# Design review of a minibinder against a DCL family protein

The target was a DCL family protein from Betaproteobacteria.

Target sequence: MARKKPIVLETISFDTQTLALNFFHEMLQRYVPGEQVMPEDTLHLAELFKRHPTYLSKVGPGVKYFEVMPEQFNSQCFCAVLNDGTKEGFSYRKCVTQKGD

Starting binder sequence: HFDFEEVLDVIDNGTRGEIIYSLEEALREAKFLKRYARSREERRAIDNFIDMLKAYLRYYRNPKEPKPSDSFQDDVLWKFMEVANRIYRRVFQ

A model of the two together, with the target as the first chain:
């Protein structure tokens, strides 16, 4: 089953998809909207972001840093702040569960 | 217990018909759980999840509707799952 599939990043690996989802959920919950993601978390989040189905279009001129931004339905998400100052919100779940691995 | 995470996997991998069916099942279960909510916090988490499910249903039933952001699901699902698991344990143990 897809949930039992290992998730392997350059900086960290998870035995299962569920473990990866828990890890990034807990990471997201350590922040509130407007906060910049700390260096240690950025290391893992940058490698995760490369897995996003539309990574090449989202990455644009390159990522300067990550932050957390508000999202609809009283929620929040990770956000890549690009070198040109634009902000690209993204789903860590989409990054973890990317079909075709 | 209902597998709410499976709904999002079906959205990524399923046919349109499979996606609609899965969303409808999740919506029925979320509405059922709402009847057992005890607090504003519990009701809010369930309502946010229901609204997310409805946004997905509107889109898959009619692609002219706005496509939901893929980031909606990250926080909304997990907050809902905490509440759903709490209700299941409290009521159906």
């Amino acid at each position: 089953m897809a949930r039992k599939k290992p998730i392997v990043l350059e900086t960290i690996s998870f035995d299962t998809q569920t473990l990866a989802l828990n890890f990034f959920h807990e990471m997201l919950q350590r922040y509130v909207p407007g906060e910049q993601v700390m260096p240690e978390d950025t290391l893992h989040l940058a490698e995760l972001f490369k897995r996003h189905p539309t990574y090449l279009s989202k990455v644009g001129p390159g990522v300067k840093y990550f932050e957390v931004m508000p999202e609809q339905f009283n929620s929040q998400c990770f956000c890549a702040v690009l070198n040109d100052g634009t902000k690209e919100g993204f789903s860590y779940r989409k990054c973890v569960t990317q079909k075709g691995d | 217990h209902f597998d709410f995470e499976e709904v999002l996997d079906v959205i990524d991998n399923g046919t349109r018909g499979e996606i609609i069916y899965s969303l409808e099942e999740a919506l029925r279960e979320a509405k059922f759980l709402k009847r057992y909510a005890r607090s504003r916090e519990e009701r809010r988490a369930i309502d946010n999840f229901i609204d997310m499910l409805k946004a997905y249903l509107r889109y898959y039933r009619n692609p002219k509707e706005p496509k939901p952001s893929d980031s909606f699901q990250d926080d909304v699902l997990w907050k809902f799952m905490e509440v759903a698991n709490r209700i299941y344990r409290r009521v159906f143990q």

All structures and outcomes here were computed, and none was confirmed by experiment.

## Helix 1 and the helices around target F73 and Q76

The first variant made the substitution N13L in binder helix 1, where the asparagine only grazed target K99. It was predicted to be harmless, and the starting design remained the baseline. The leucine found no lasting partner, although binder D12 now lay against target K99 and G100. Position 13 probably contributed little to the interface.

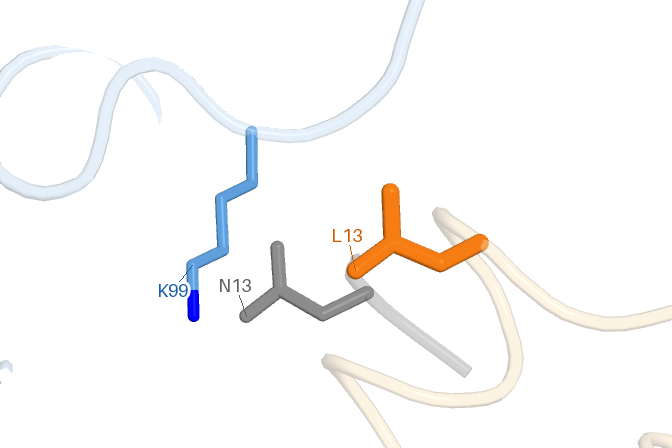
Binder N13L beside target K99, with the old side chain in gray, the new one in orange and target residues in blue. The close-ups each come from a single predicted structure, whose polar contacts are dashed; only those that persist from model to model count as bonds in the text.

D75R replaced a helix 4 aspartate that hydrogen-bonded to target Q29 and the backbone of target Q76 while resting against target S75. This was expected to reduce affinity sharply. The binder could no longer be placed reliably on the target, so the arginine's contacts were unknown. A long, positive hydrogen-bond donor was presumably a poor substitute for a short, negative acceptor.

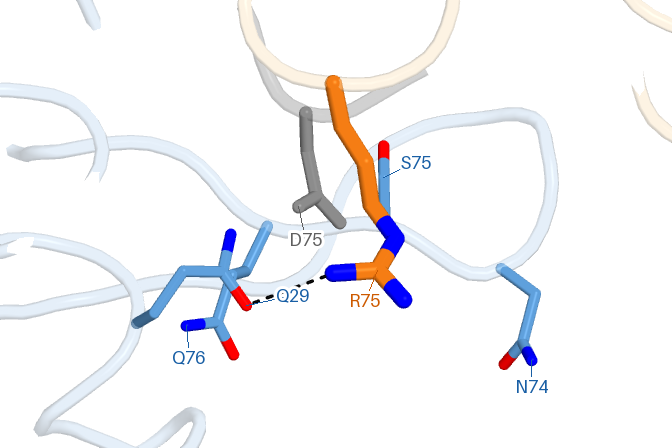
Binder D75R with target Q29, N74, S75 and Q76.

In helix 3, D51S shortened an aspartate that lay against the ring of target F73. Predicted affinity was essentially unchanged. Serine touched the same ring, suggesting that this contact did not require a negative charge.

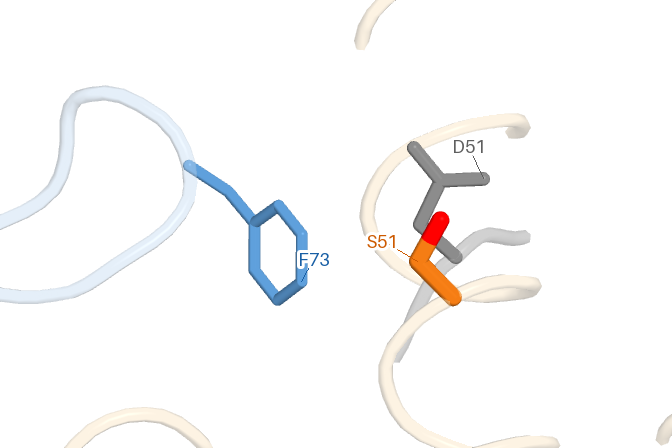
Binder D51S beside target F73.

D75H put a histidine in place of the aspartate bonded to target Q29 and the Q76 backbone. The substitution was predicted to be harmful. As with arginine, no dependable arrangement of the complex emerged. Histidine can accept a hydrogen bond, but its ring probably could not reproduce the geometry of a compact carboxylate.

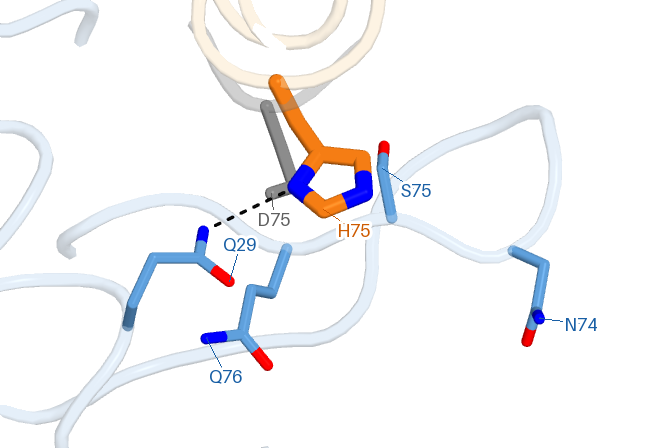
Binder D75H with target Q29, N74, S75 and Q76.

F72K exchanged a helix 4 phenylalanine, which sat against target E71 and F73, for lysine. A reduction in affinity was expected. The lysine touched target Q72 and F73 and hydrogen-bonded to Q72, but formed no salt bridge with target E71. The new bond may not have repaid the cost of confining a long, charged side chain beside an aromatic ring.

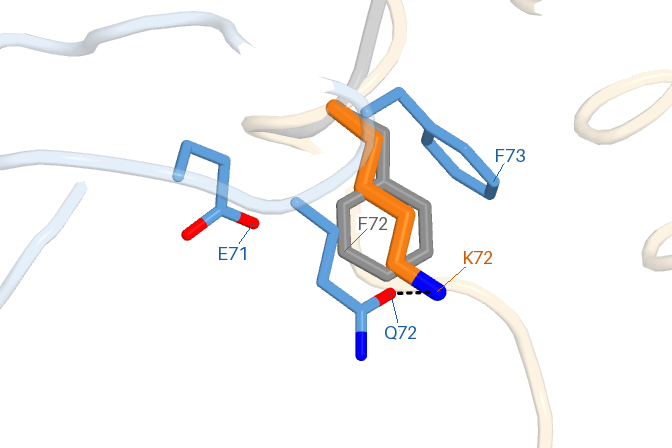
Binder F72K with target E71, Q72 and F73.

D51E lengthened the helix 3 aspartate next to target F73 while keeping its charge. This variant was predicted to be neutral. Glutamate maintained the contact with the ring, so the site appeared to have room for an extra methylene without gaining from it.

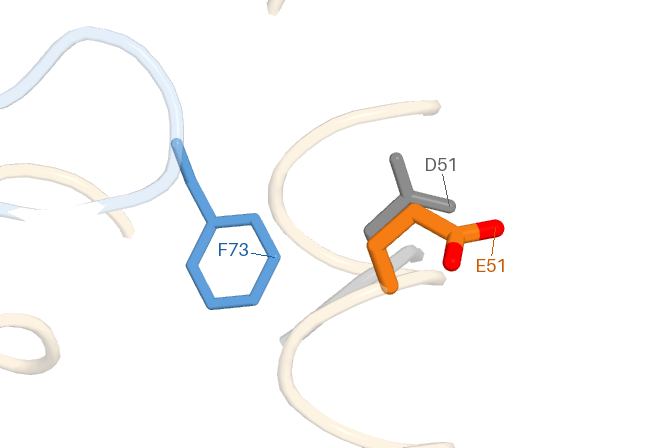
Binder D51E beside target F73.

E6R reversed the charge of a helix 1 glutamate that formed a salt bridge with target R3. The reversal was predicted to be harmless, and the starting design was still the baseline. The new arginine only brushed target R3. Binder D3 and D9 also paired with that residue in the baseline, which may have made the bridge from E6 dispensable.

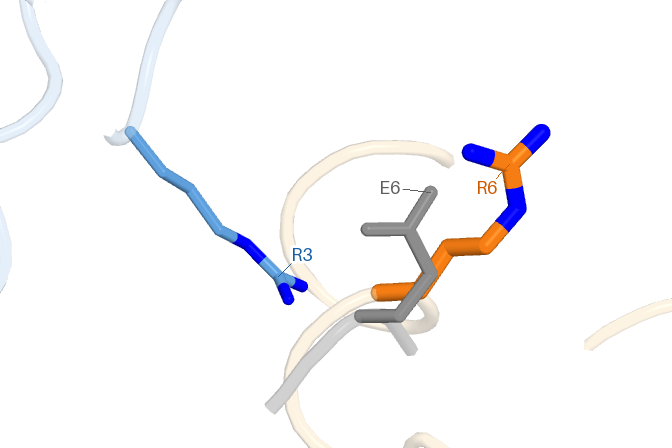
Binder E6R beside target R3.

## Helices 3 and 4 along the target's strands and loops

S71A removed the hydroxyl from a helix 4 serine that hydrogen-bonded to target E71 and nestled against target C77, F90 and S91. It was expected to enhance affinity greatly, and this variant became the baseline. Alanine fitted against target E71, C77 and F90. Binder D70 gained a salt bridge with target K94, and binder D74 came to rest on target R93. Meanwhile, the hydrogen bonds from binder S69 to target E71 and from binder D70 to target H52 disappeared, as did the contact of binder W78 with target N22. Alanine favors helices and spares the cost of stripping water from a hydroxyl, and either property could have helped seat helix 4.

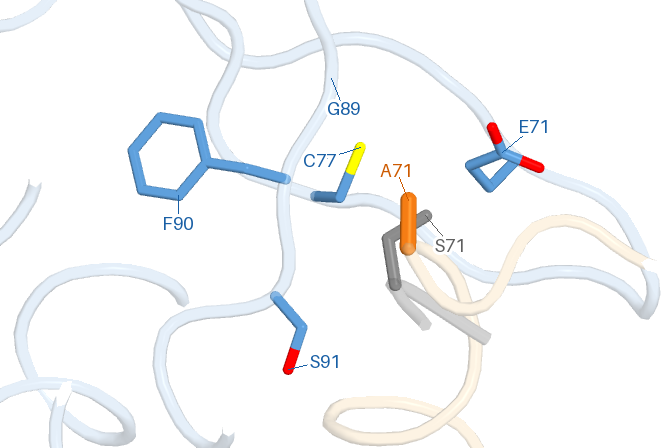
Binder S71A with target E71, C77, G89, F90 and S91.

On this new baseline, D51N converted the helix 3 aspartate touching target F73 into its neutral amide. The change was predicted to be very harmful. Asparagine still met the ring, but binder D74 lost its hydrogen bond to the backbone of target R93, and binder D75 no longer pressed against target Q76. The local contacts did not explain this. Nor was charge loss a sufficient explanation, since serine had been tolerated here, albeit before S71A.

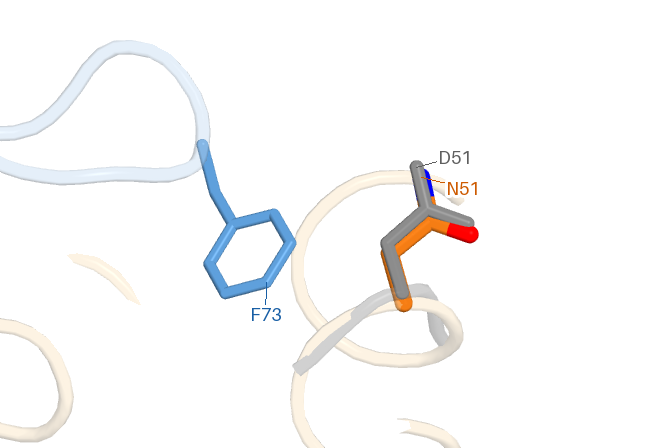
Binder D51N beside target F73.

## Helix 4 opposite target H25 and Q29

W78Y replaced the helix 4 tryptophan that both leaned on target H25 and hydrogen-bonded to it. A large drop in affinity was expected. Tyrosine stayed against H25 but directed its hydrogen bond to target N22, and binder V76 lost contact with target F73. Accommodating the hydroxyl may have pulled the helix away from a better position.

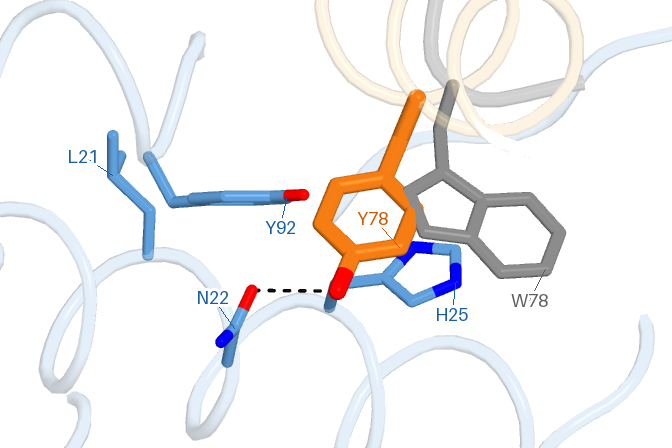
Binder W78Y with target L21, N22, H25 and Y92.

D75Y introduced an aromatic ring where aspartate bonded to target Q29 and the Q76 backbone and lay against target S75 and Q76. The variant was predicted to be strongly harmful. Tyrosine still touched S75 and Q76 but made neither hydrogen bond. Binder S69 regained its bond to target E71, while binder A71 and V76 parted from target E71 and F73, respectively. Together with the arginine and histidine variants, this suggested that bulk could not replace the aspartate's polar interactions.

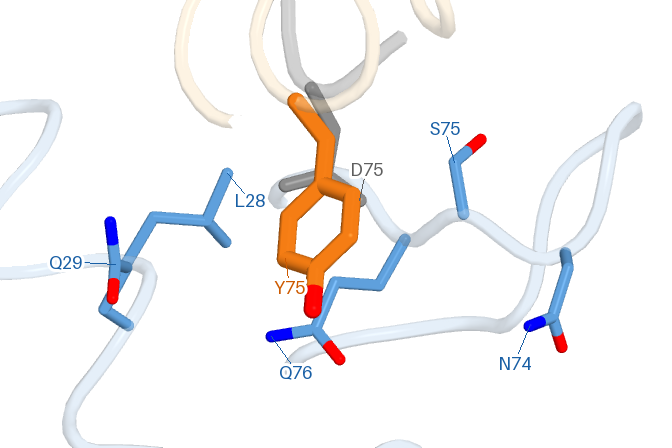
Binder D75Y with target L28, Q29, N74, S75 and Q76.

One helical turn further along, K79Y changed a lysine that had only glancing contact with target N74 and S75. This was expected to reduce affinity substantially. Tyrosine reached target H25 and hydrogen-bonded to target Q29, and binder S69 and W78 recovered contacts with target E71 and N22, respectively. However, binder D3 lost its salt bridge with target R3, and binder F72 and D75 drew back from target Q72 and Q76. The ring may have won its contacts at the expense of the wider fit.

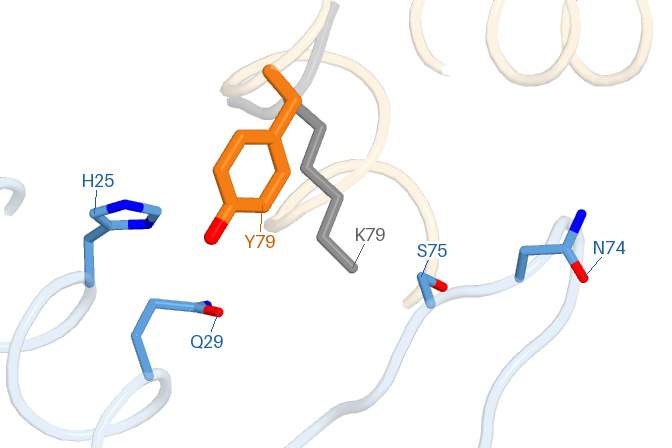
Binder K79Y with target H25, Q29, N74 and S75.

## The binder's N-terminus and the rim near target K94

F2P altered a phenylalanine in the binder's N-terminal loop that had no persistent contact with the target. It was predicted to be harmful. Proline made no such contact either, and binder V76 slipped off target F73. The contacts offered no direct explanation, though an effect on the binder's own packing or backbone was possible.

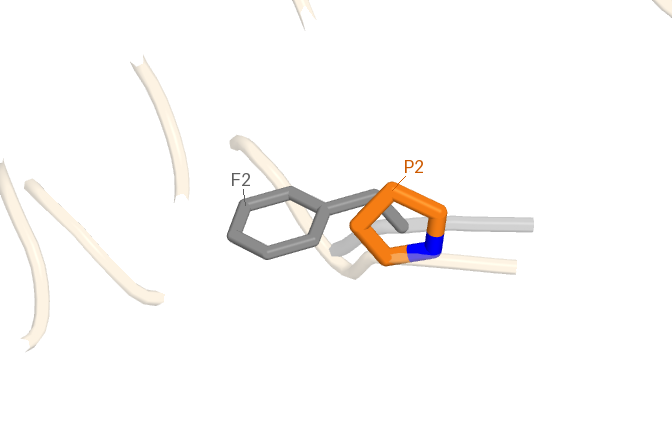
Binder F2P, with no target residue near enough to be drawn.

Q73E placed a negative charge on helix 4, where glutamine lightly touched target S91 and K94. Affinity was expected to fall. Glutamate skimmed target S91, R93 and K94 without forming a salt bridge. An unpaired charge may have been costly on a helix that already carried the acidic D70, D74 and D75.

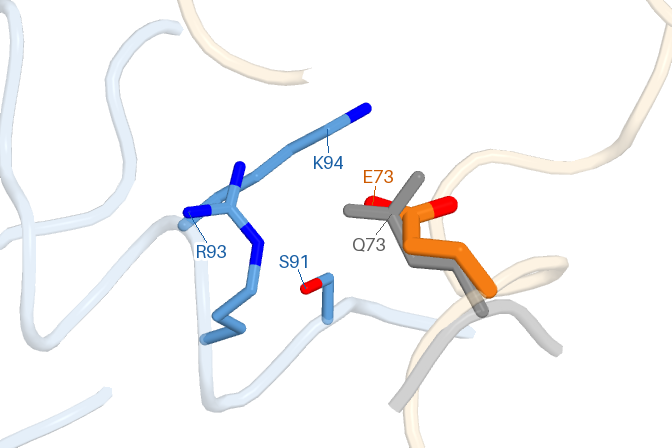
Binder Q73E with target S91, R93 and K94.

## Helix 4 and the loop leading into it

F72A cut back the binder phenylalanine that lay across target E71, Q72 and F73. The substitution was predicted to be helpful, and it joined S71A in the baseline. Alanine kept the same neighbors, binder A55 and P68 now reached target F73, and binder S69 hydrogen-bonded to target E71. Removing the binder's ring probably let the target's ring settle more closely between helix 3 and the loop. This also suggested that the trouble with F72K lay in the lysine itself.

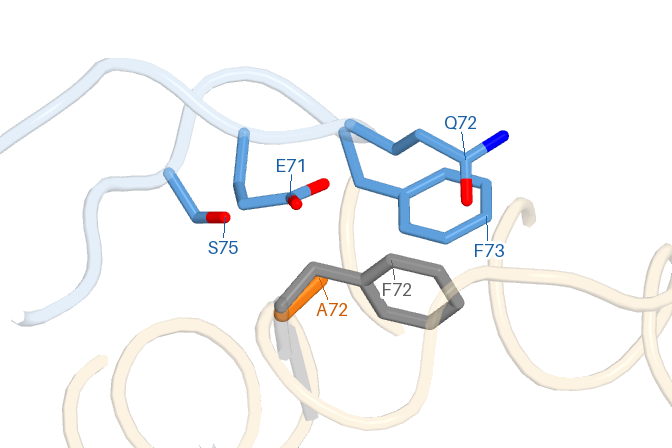
Binder F72A with target E71, Q72, F73 and S75.

W78F put a smaller, nonpolar ring in place of the tryptophan that touched and hydrogen-bonded to target H25. No appreciable change in affinity was predicted, and the baseline kept its tryptophan. Phenylalanine rested on H25 without the bond, while binder E5 gained a salt bridge with target R3 and binder D12 met target G100. The bond to H25 therefore seemed dispensable, pointing to the hydroxyl as the likelier problem in W78Y, although the baselines differed.

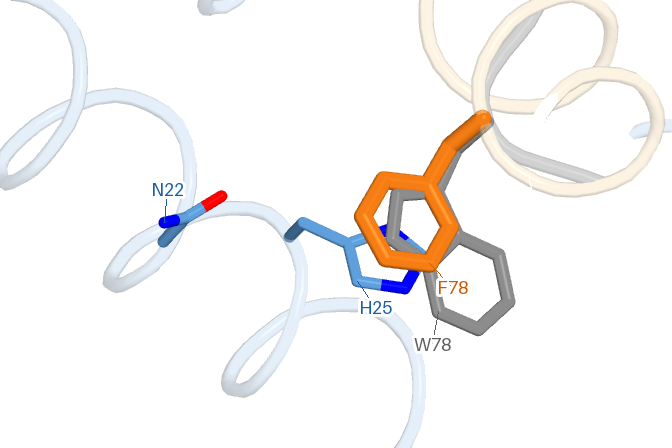
Binder W78F with target N22 and H25.

In the loop before helix 4, P68I replaced the proline that now bordered target F73. This variant was expected to reduce affinity. Isoleucine also touched F73, binder N48 bonded to that residue's backbone and binder D12 reached target G100, but binder A72 lost target Q72. Proline's constrained backbone may have shaped the loop in a way that a larger hydrophobic side chain could not.

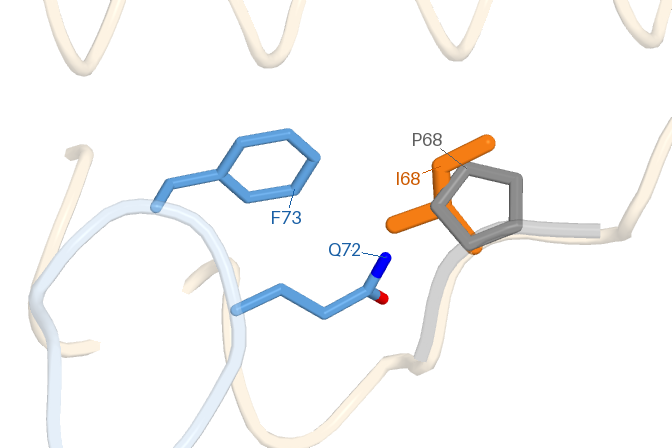
Binder P68I with target Q72 and F73.

At the start of helix 4, D70S removed an aspartate that lay against target K94 and formed a salt bridge with it. The change was predicted to be harmless and was not carried forward. Serine had only slight contact with target S91 and K94. The bridge perhaps added little, and serine, like aspartate, generally suits the beginning of a helix.

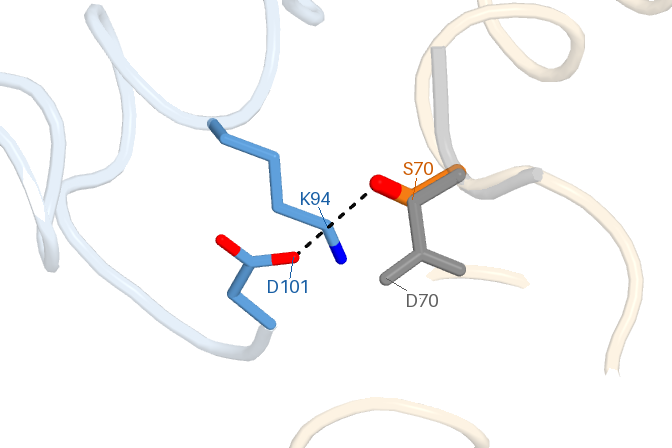
Binder D70S with target K94 and D101.

K79L put a hydrophobic side chain in place of the helix 4 lysine, which in this baseline just reached target Q29 and N74. A loss of affinity was expected. Leucine held no stable contact with the target. Binder D12 settled against target K99 and G100, but binder D75 no longer rested on target Q76. That loss had also accompanied K79Y, so lysine may have helped indirectly to position D75, one turn away.

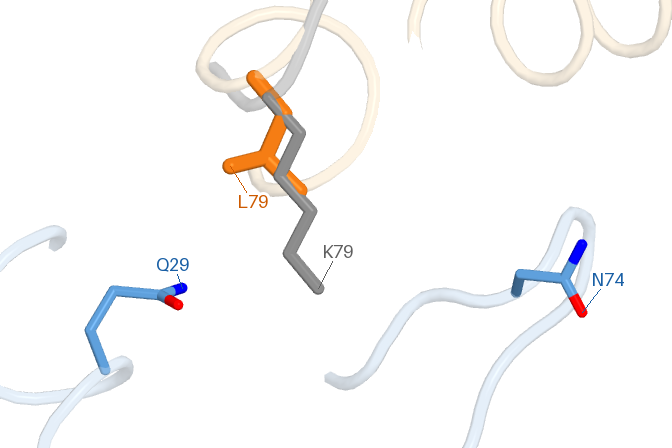
Binder K79L with target Q29 and N74.

## The interface as a whole

The best design carried S71A and F72A. It was expected to have much higher affinity than the starting design, and its interface was modelled with confidence.

Final binder sequence: HFDFEEVLDVIDNGTRGEIIYSLEEALREAKFLKRYARSREERRAIDNFIDMLKAYLRYYRNPKEPKPSDAAQDDVLWKFMEVANRIYRRVFQ

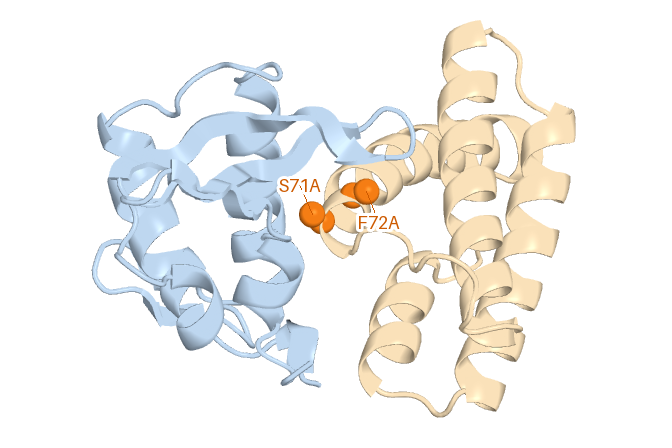
The final complex, with the target in pale blue, the binder in pale orange and the side chains changed by S71A and F72A as orange spheres.

The predictions favored a binder whose helix 4 approached the target's strands with small side chains: alanine at 71 against target E71, C77 and F90, and alanine at 72 beside target F73. That ring was further surrounded by binder N48, D51, M52, A55, P68 and V76. Aspartate was preferred at binder position 75, bonding to target Q29 and the Q76 backbone, and either tryptophan or phenylalanine served at 78 against target H25. Binder D74 bonded to target S91 and the backbone of Y92 and R93, while the acidic binder residues D3, D9 and D12 paired with the target's R3, R93 and K94, though none of these positions was varied.

The predictions argued against bulky replacements for binder D75, lysine at 72, tyrosine at 78, asparagine at 51, glutamate at 73 and proline at 2. They also favored keeping binder P68 and K79. Individual salt bridges from binder positions 6 and 70 appeared expendable, and a new hydrogen bond was no assurance of higher predicted affinity. What this target seemed to reward most was a close fit of helix 4 with the polar contacts of D74 and D75 intact.